Engineer: The target is a spermine/spermidine acetyltransferase from Rhodobacterales: MPISLRPVSPEDFDLVCHIQVEADQILFSGTVAQAFAANEEGVDFHAILDQDRPVGFFKLDWLFHQQYGFAQANELGLRAFMIDRRHQGKGVATAAVRTLKSYIPGLYPSHKAVVLTVNMQNVPAIRCYKAGGFVDTGDIYPHGMAGPQHIMRLDL

The starting design is a 69-residue minibinder: MKTKKEKEKEEKKEEDAVILYSIYSEISNALREIMNNPDVSEEIKKAADELHEKVMKPYWKMFELIKKQ

Predicted starting complex, target first:
Amino acid sequence: MPISLRPVSPEDFDLVCHIQVEADQILFSGTVAQAFAANEEGVDFHAILDQDRPVGFFKLDWLFHQQYGFAQANELGLRAFMIDRRHQGKGVATAAVRTLKSYIPGLYPSHKAVVLTVNMQNVPAIRCYKAGGFVDTGDIYPHGMAGPQHIMRLDL
Amino acid sequence: MKTKKEKEKEEKKEEDAVILYSIYSEISNALREIMNNPDVSEEIKKAADELHEKVMKPYWKMFELIKKQ
């Protein structure tokens, strides 16, 4: 219940800059600073709040279909999903993922689903997305940086 | 309270991970741009795909090295 989501503008780095994952998790997601420096076209930033405290960060990519042939134009990519290491292991990630279905339609009314890829070796993330309502499509994306990835989907 | 040596070790792990992610994500993105470009011949796309697989192979090994530090 105390988990909420909100948009973050590119000018609001200070809101989320303290969110840091462990060093080995950076290899899956990068850092918040790297996301802001890249400032990718078609990517919106979002924060995960525990009450009023920012404890997590993620990207919603509405141009995901241009980079990933399995995605449709009306599907959002969920990327760079991070929970600050001081707040991990407390159900925050699962609660945030469960909130997406009520959060996204107000901001992205034309999109029918959220799609992500997750490295097959990233078992904690896979578990989190499933517990949050994502379904493994059974399809594999072979070009992940660290090897093949599951393609998972959340209908909105 | 962490010692100076322990703090320096943790900072180095993070610095290594940031550098590795930056370099490998740029390489992966560049090769993916070739693979996904409709103006590129299928022969060249296949070569880019094979190169992507080979170049990215050690990335997971670097992940394990980061965990060991």
């Amino acid at each position: 219940m105390p988990i909420s989501l909100r948009p973050v503008s590119p000018e609001d780095f200070d809101l989320v800059c303290h969110i840091q994952v462990e060093a080995d998790q950076i290899l899956f997601s990068g850092t918040v600073a790297q996301a802001f420096a890249a400032n990718e076209e078609g990517v919106d930033f979002h924060a995960i709040l525990d009450q009023d405290r920012p404890v997590g960060f993620f990207k919603l990519d509405w141009l995901f279909h241009q980079q990933y042939g399995f995605a449709q134009a009306n599907e959002l990519g969920l990327r760079a999903f991070m929970i600050d290491r001081r707040h991990q292991g407390k159900g925050v990630a699962t609660a945030a993922v469960r909130t997406l279905k009520s959060y996204i339609p107000g901001l992205y009314p034309s999109h029918k689903a959220v799609v992500l890829t997750v490295n097959m070796q990233n078992v904690p993330a896979i578990r989190c997305y499933k517990a949050g309502g994502f379904v493994d499509t059974g399809d594999i994306y072979p070009h992940g940086m660290a090897g093949p990835q599951h393609i998972m989907r959340l209908d909105l | 309270m962490k010692t100076k040596k322990e703090k320096e070790k943790e900072e180095k792990k993070e610095e290594d991970a940031v550098i590795l992610y930056s370099i490998y994500s740029e390489i992966s993105n560049a090769l993916r741009e070739i693979m996904n470009n409709p103006d590129v011949s299928e022969e060249i796309k296949k070569a880019a795909d094979e190169l992507h697989e080979k170049v990215m192979k050690p990335y997971w090994k670097m992940f394990e090295l980061i965990k060991k530090q």

How does it sit?

Analyst: It lays two helices against the target. All structures and binding outcomes here are computed, not measured. Binder A17, L20, Y21, F63 and I66 gather around the target helix carrying A23, I26 and L27. Binder Y59 hydrogen-bonds to the backbone of target L27 and reaches the target loop at M145 and A146. Binder D49 and H52 meet target H143, while binder R32 and N36 hydrogen-bond to target Y141 and Q67, respectively. This is our first reference.

Engineer: Does V18->I + S28->D + E33->K + D49->E make the association less stable?

Analyst: No, it is predicted to become more stable. Binder I18 keeps the backbone hydrogen bond to target Q34 and reaches target T31, while D28 rests against target M145, which serine only grazed. Binder E49 loses the hydrogen bond to target H143, and position 33 stays off the interface. Added packing may explain the gain, though no change is isolated. All four enter the reference.

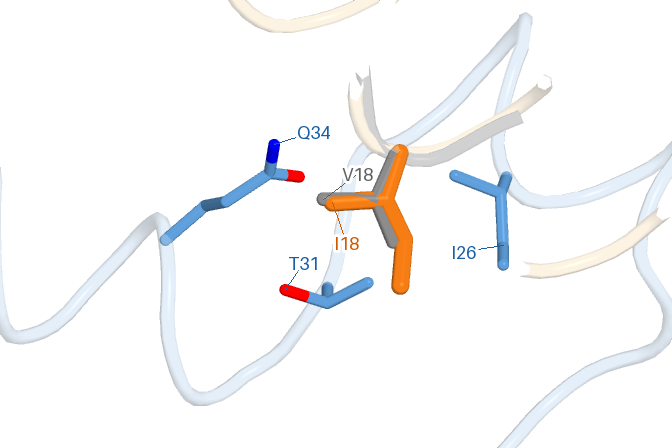
V18->I beside target I26, T31 and Q34, with the old side chain gray, the new one orange and target residues blue. Dashes in these pictures mark polar contacts in a single prediction; the text goes by what most predictions agree on, which may be fewer bonds.

Engineer: Hypothetically, would K13->W + E14->Q + M35->L + Y59->I make binding worse or better?

Analyst: Far worse, by prediction. The variant has no reliable placement, so its contacts are unknown. Isoleucine cannot supply tyrosine's hydrogen bond to target L27, which is one possible cause.

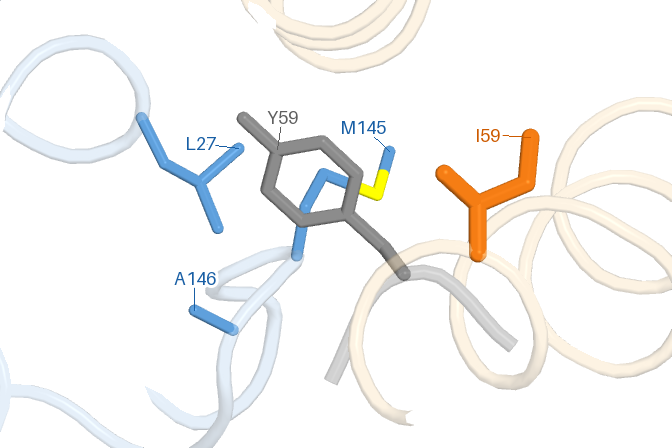
Y59->I beside target L27, M145 and A146.

Engineer: Is the effect of Y24->A + E49->W on affinity positive, negative, or null?

Analyst: Negative, as modelled. Binder W49 gains packing against target H143, and position 24 still only skims target M145. Elsewhere, binder L20 loses target L27 and binder I66 loses target A23, so the local gain may cost fit farther away.

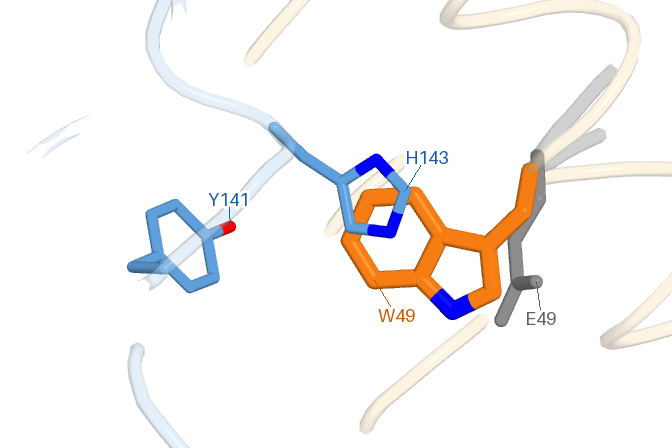
E49->W beside target Y141 and H143.

Engineer: What is your best estimate: does Y21->T + D28->F strengthen, weaken or preserve binding?

Analyst: It weakens it greatly, by this prediction. In the reference, binder Y21 lies across target L27, S29, G30 and M145, and binder D28 also meets that methionine. No dependable pose emerges, so lost ring packing or crowding by phenylalanine are only guesses.

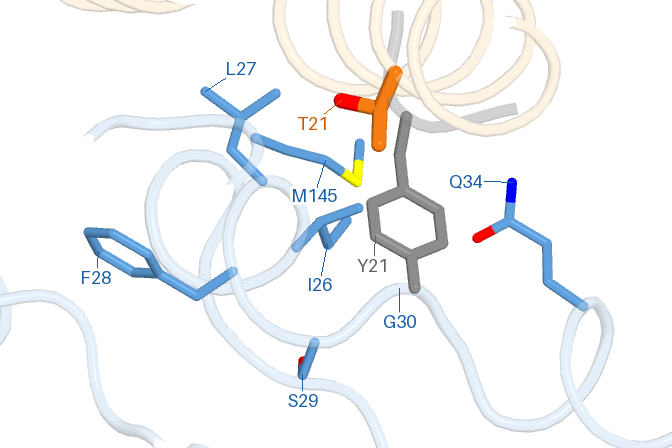
Y21->T overlaid on the earlier pose, near target L27, S29, G30 and M145.

Engineer: Does R32->H + M35->L + N36->L + K67->Y retain less affinity than the reference?

Analyst: Yes, it is expected to retain far less, and its placement is uncertain. The reference's R32 and N36 hydrogen-bond to target Y141 and the target Q67 backbone. Shorter histidine and nonpolar leucine may forfeit those links.

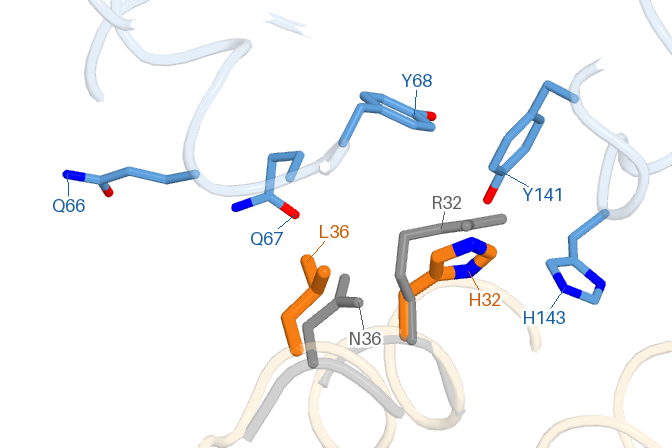
R32->H + N36->L overlaid on the earlier pose, near target Q67, Y68 and Y141.

Engineer: Does K13->R + H52->Y + Y59->F + K67->R destabilize the association?

Analyst: Yes, predicted stability falls sharply. Binder F59 lacks the hydroxyl for bonding to target L27 and loses its packing too, while binder S25 and D28 leave target M145. Binder R13 gains target A23, Y52 keeps target H143, and R67 shifts from target D24 to L27, apparently without compensating.

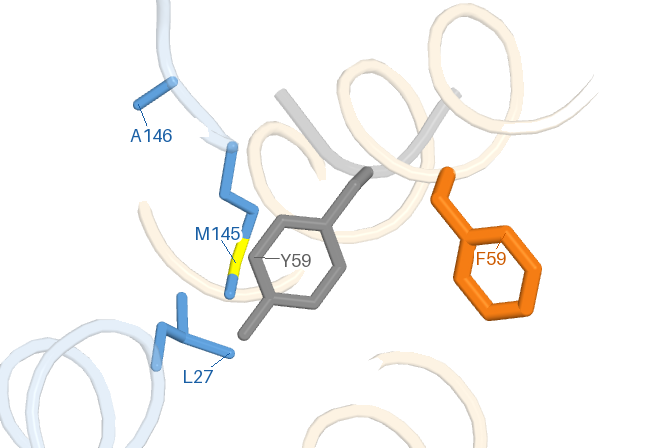
Y59->F beside target L27, M145 and A146.

Engineer: Would K13->Y + Y59->W make this a worse binder or a better one?

Analyst: Worse, in the model. Binder W59 keeps tyrosine's packing partners but not its hydrogen bond, suggesting that aromatic bulk is not enough. Binder Y13 gains target A23 and D24, but nearby binder A17 and I18 lose some packing, which could also contribute.

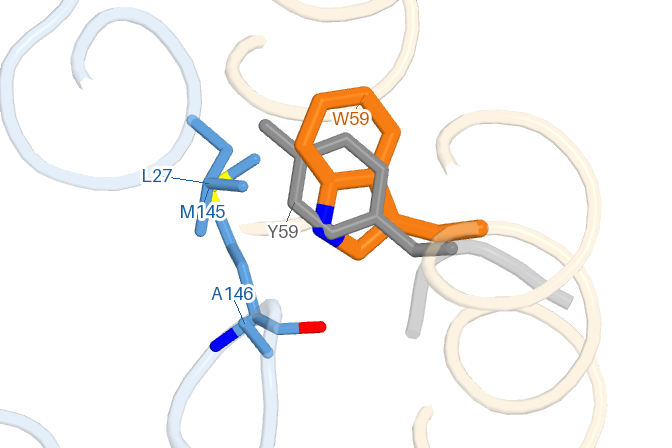
Y59->W beside target L27, M145 and A146.

Engineer: Is F63->L + I66->V positive, negative, or null for affinity?

Analyst: About null, as computed. Binder L63 still covers target L27 and F28 and adds target D24, while V66 keeps isoleucine's partners. Smaller hydrophobic side chains seem adequate here, but the reference stays as it is.

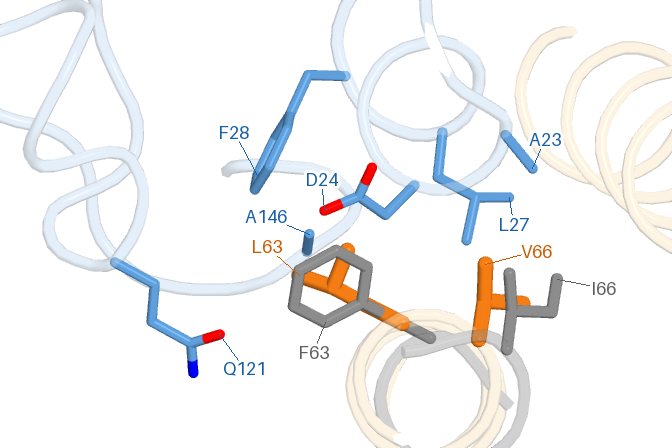
F63->L + I66->V beside target A23, D24, L27 and F28.

Engineer: Would you estimate that A17->I + Y59->T strengthens, weakens or preserves binding?

Analyst: It weakens predicted binding severely. Binder I17 loses alanine's contact with target L27, perhaps because a branched side chain fits poorly. Short T59 gives up the hydrogen bond and merely brushes target M145, which binder S25 and D28 also leave.

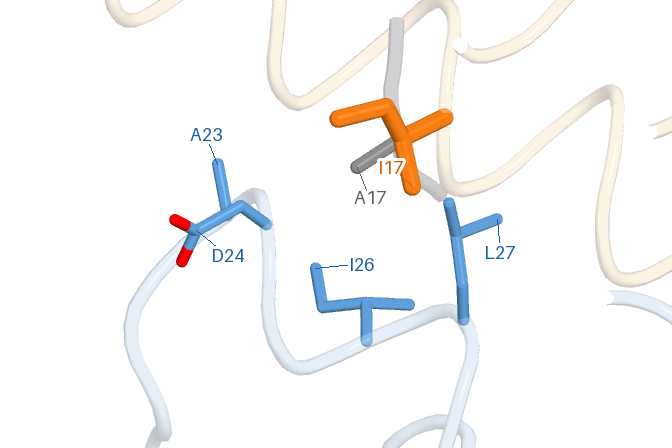
A17->I beside target A23, D24, I26 and L27.

Engineer: Does the S22->D + K67->M variant retain less affinity than the reference?

Analyst: No, it is predicted to hold more. Binder M67 keeps lysine's contact with target D24 and adds target A23, plausibly a good partner for a flexible nonpolar chain. Position 22 still hardly reaches target Q34. Binder W60 gains target F28, although I66 loses target A23 and E14 nears the like-charged target E22. Neither change earns sole credit, and both join the reference.

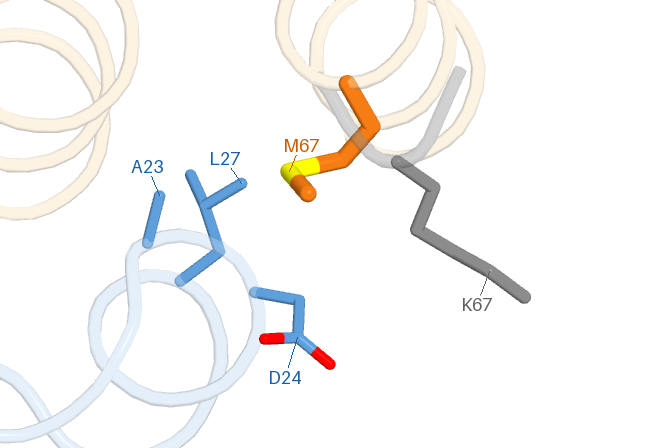
K67->M beside target A23, D24 and L27.

Engineer: Does S25->M + R32->Y + F63->L + M67->K make the association less stable?

Analyst: Yes, much less stable in the prediction. Binder Y32 bonds to the backbone of target Q67 but loses arginine's hydrogen bond and packing with target Y68. Binder L63 drops target D24 and K67 drops target A23, while M25 keeps target M145. Losses at both ends of the interface may add up.

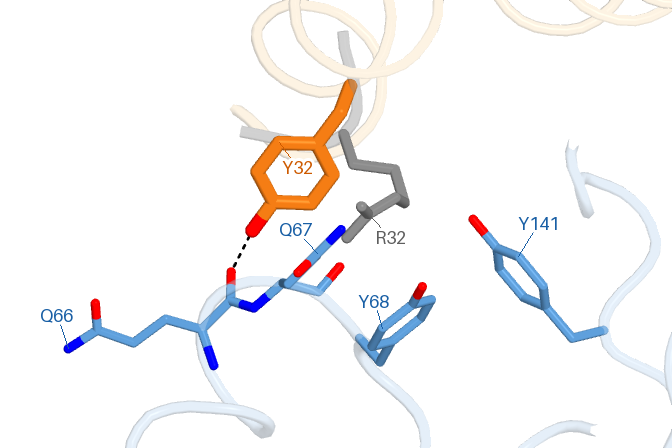
R32->Y beside target Q66, Q67, Y68 and Y141.

Engineer: Hypothetically, is binding worse or better with Y59->W + M67->H?

Analyst: Worse, as predicted. Neither new side chain finds a lasting contact. That removes tyrosine's link between target L27 and M145, along with methionine's packing against target A23 and D24.

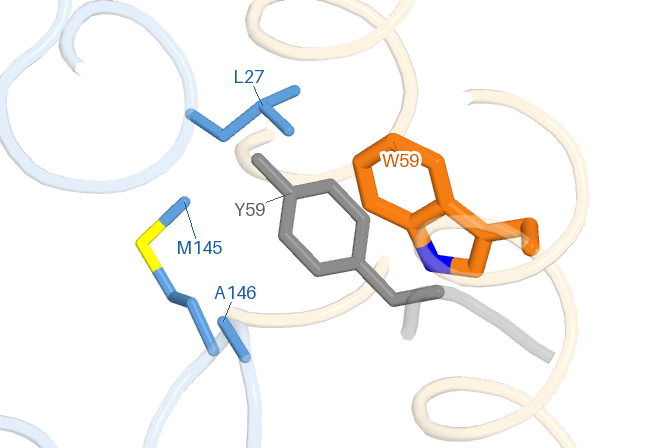
Y59->W beside target L27, M145 and A146.

Engineer: Is the effect of K13->E + I66->V positive, negative, or null?

Analyst: Negative for computed affinity. Binder position 13 stays marginal beside target A23, V66 loses a faint touch on target L27, and F63 loses target F28. These small shifts do not clearly explain the result.

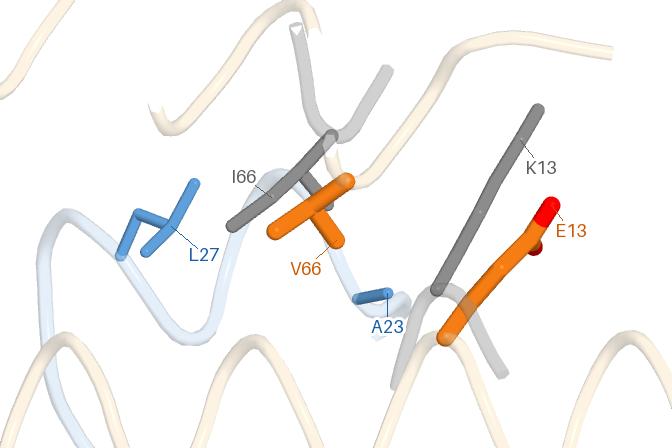
K13->E + I66->V beside target A23 and L27.

Engineer: By your estimate, does R32->K + E49->D + H52->W + F63->Y strengthen, weaken or preserve binding?

Analyst: It greatly weakens modelled binding. Binder K32 trades target Q67 and Y68 for target Y141 and H143, while binder D49 and W52 stay on that histidine. Binder Y63 bonds to the backbone of target A23 and L27 but leaves target F28, and binder M56 leaves target M145. New hydrogen bonds apparently do not repay what is lost.

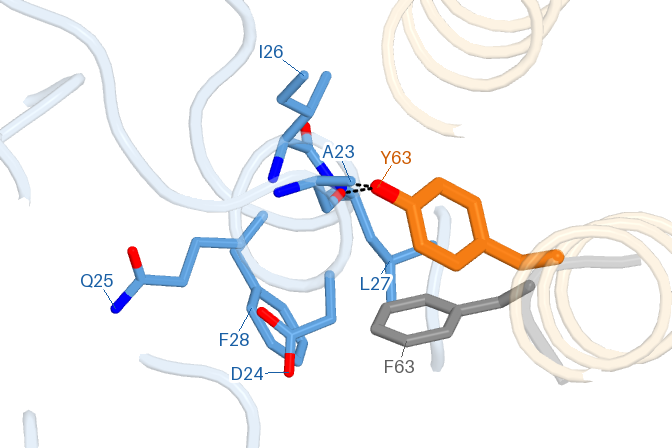
F63->Y beside target A23, D24, L27 and F28.

Engineer: Does K13->A + D22->E + E49->K + F63->Y retain less affinity than the reference?

Analyst: Yes, it is expected to retain less. Binder K49 loses the hydrogen bond that glutamate makes to target H143 in this reference. Binder Y63 again misses target F28, perhaps because its hydroxyl suits that nonpolar patch poorly. Positions 13 and 22 remain peripheral.

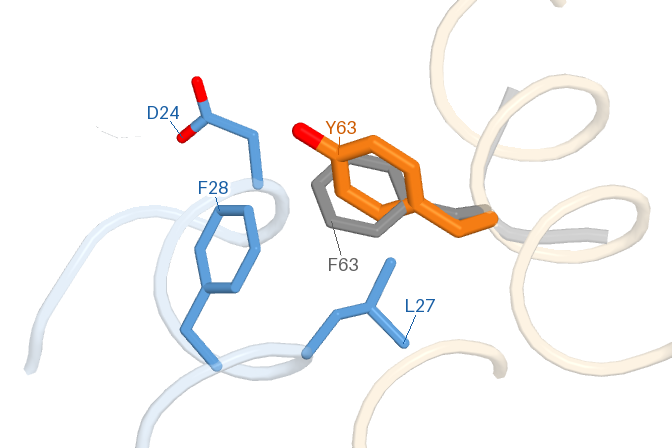
F63->Y beside target D24, L27 and F28.

Engineer: Does S25->W + I66->V make the association less stable?

Analyst: No, predicted stability rises. Where serine met target M145, binder W25 lies against target Y68, and binder V66 now settles on target L27. Binder K13, E14 and I18 gain packing, while A17 and Y21 lose some. The aromatic pairing is the likelier cause, since earlier steps containing I66->V bring no gain, but it is not isolated. Both changes carry forward.

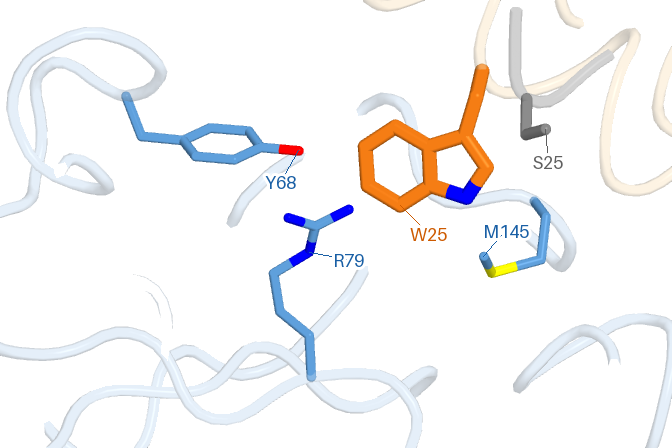
S25->W beside target Y68, R79 and M145.

Engineer: Which design comes out best overall?

Analyst: The one carrying V18->I + S22->D + S25->W + S28->D + E33->K + D49->E + I66->V + K67->M. Its interface is confidently modelled, and it is predicted to bind far better than the start.

Its sequence is: MKTKKEKEKEEKKEEDAIILYDIYWEIDNALRKIMNNPDVSEEIKKAAEELHEKVMKPYWKMFELVMKQ

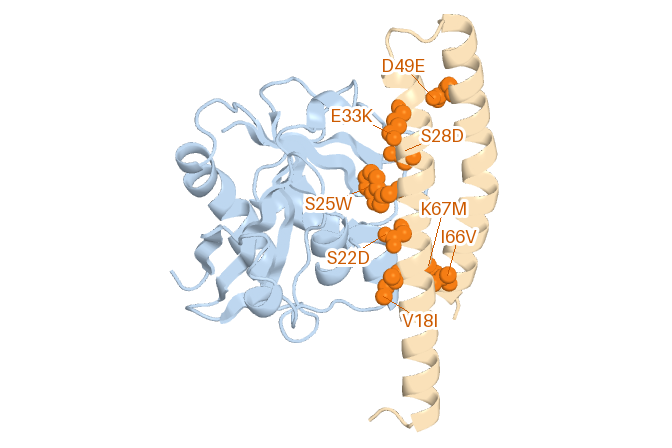
The final complex, with the target pale blue, the binder pale orange and side chains that differ from the start as orange spheres.

Engineer: What does this target want from a binder?

Analyst: The predictions favor hydrophobic cover around target I26, L27 and F28, supplied by binder A17, I18, L20, Y21, F63, V66 and M67. Around target Q67, Y68 and Y141, they favor an aromatic at binder position 25 beside hydrogen-bonding D28, R32 and N36. Target H143 pairs with binder Y24, H52 and acidic E49.

They also favor keeping binder Y59. Every step replacing it fares worse, though always alongside other changes, and in the final model it only rests against target M145, so its hydrogen bond may not be essential. With the same caution about combined changes, they argue against shrinking binder Y21, replacing R32, putting lysine or tryptophan at 49, or adding a hydroxyl to F63.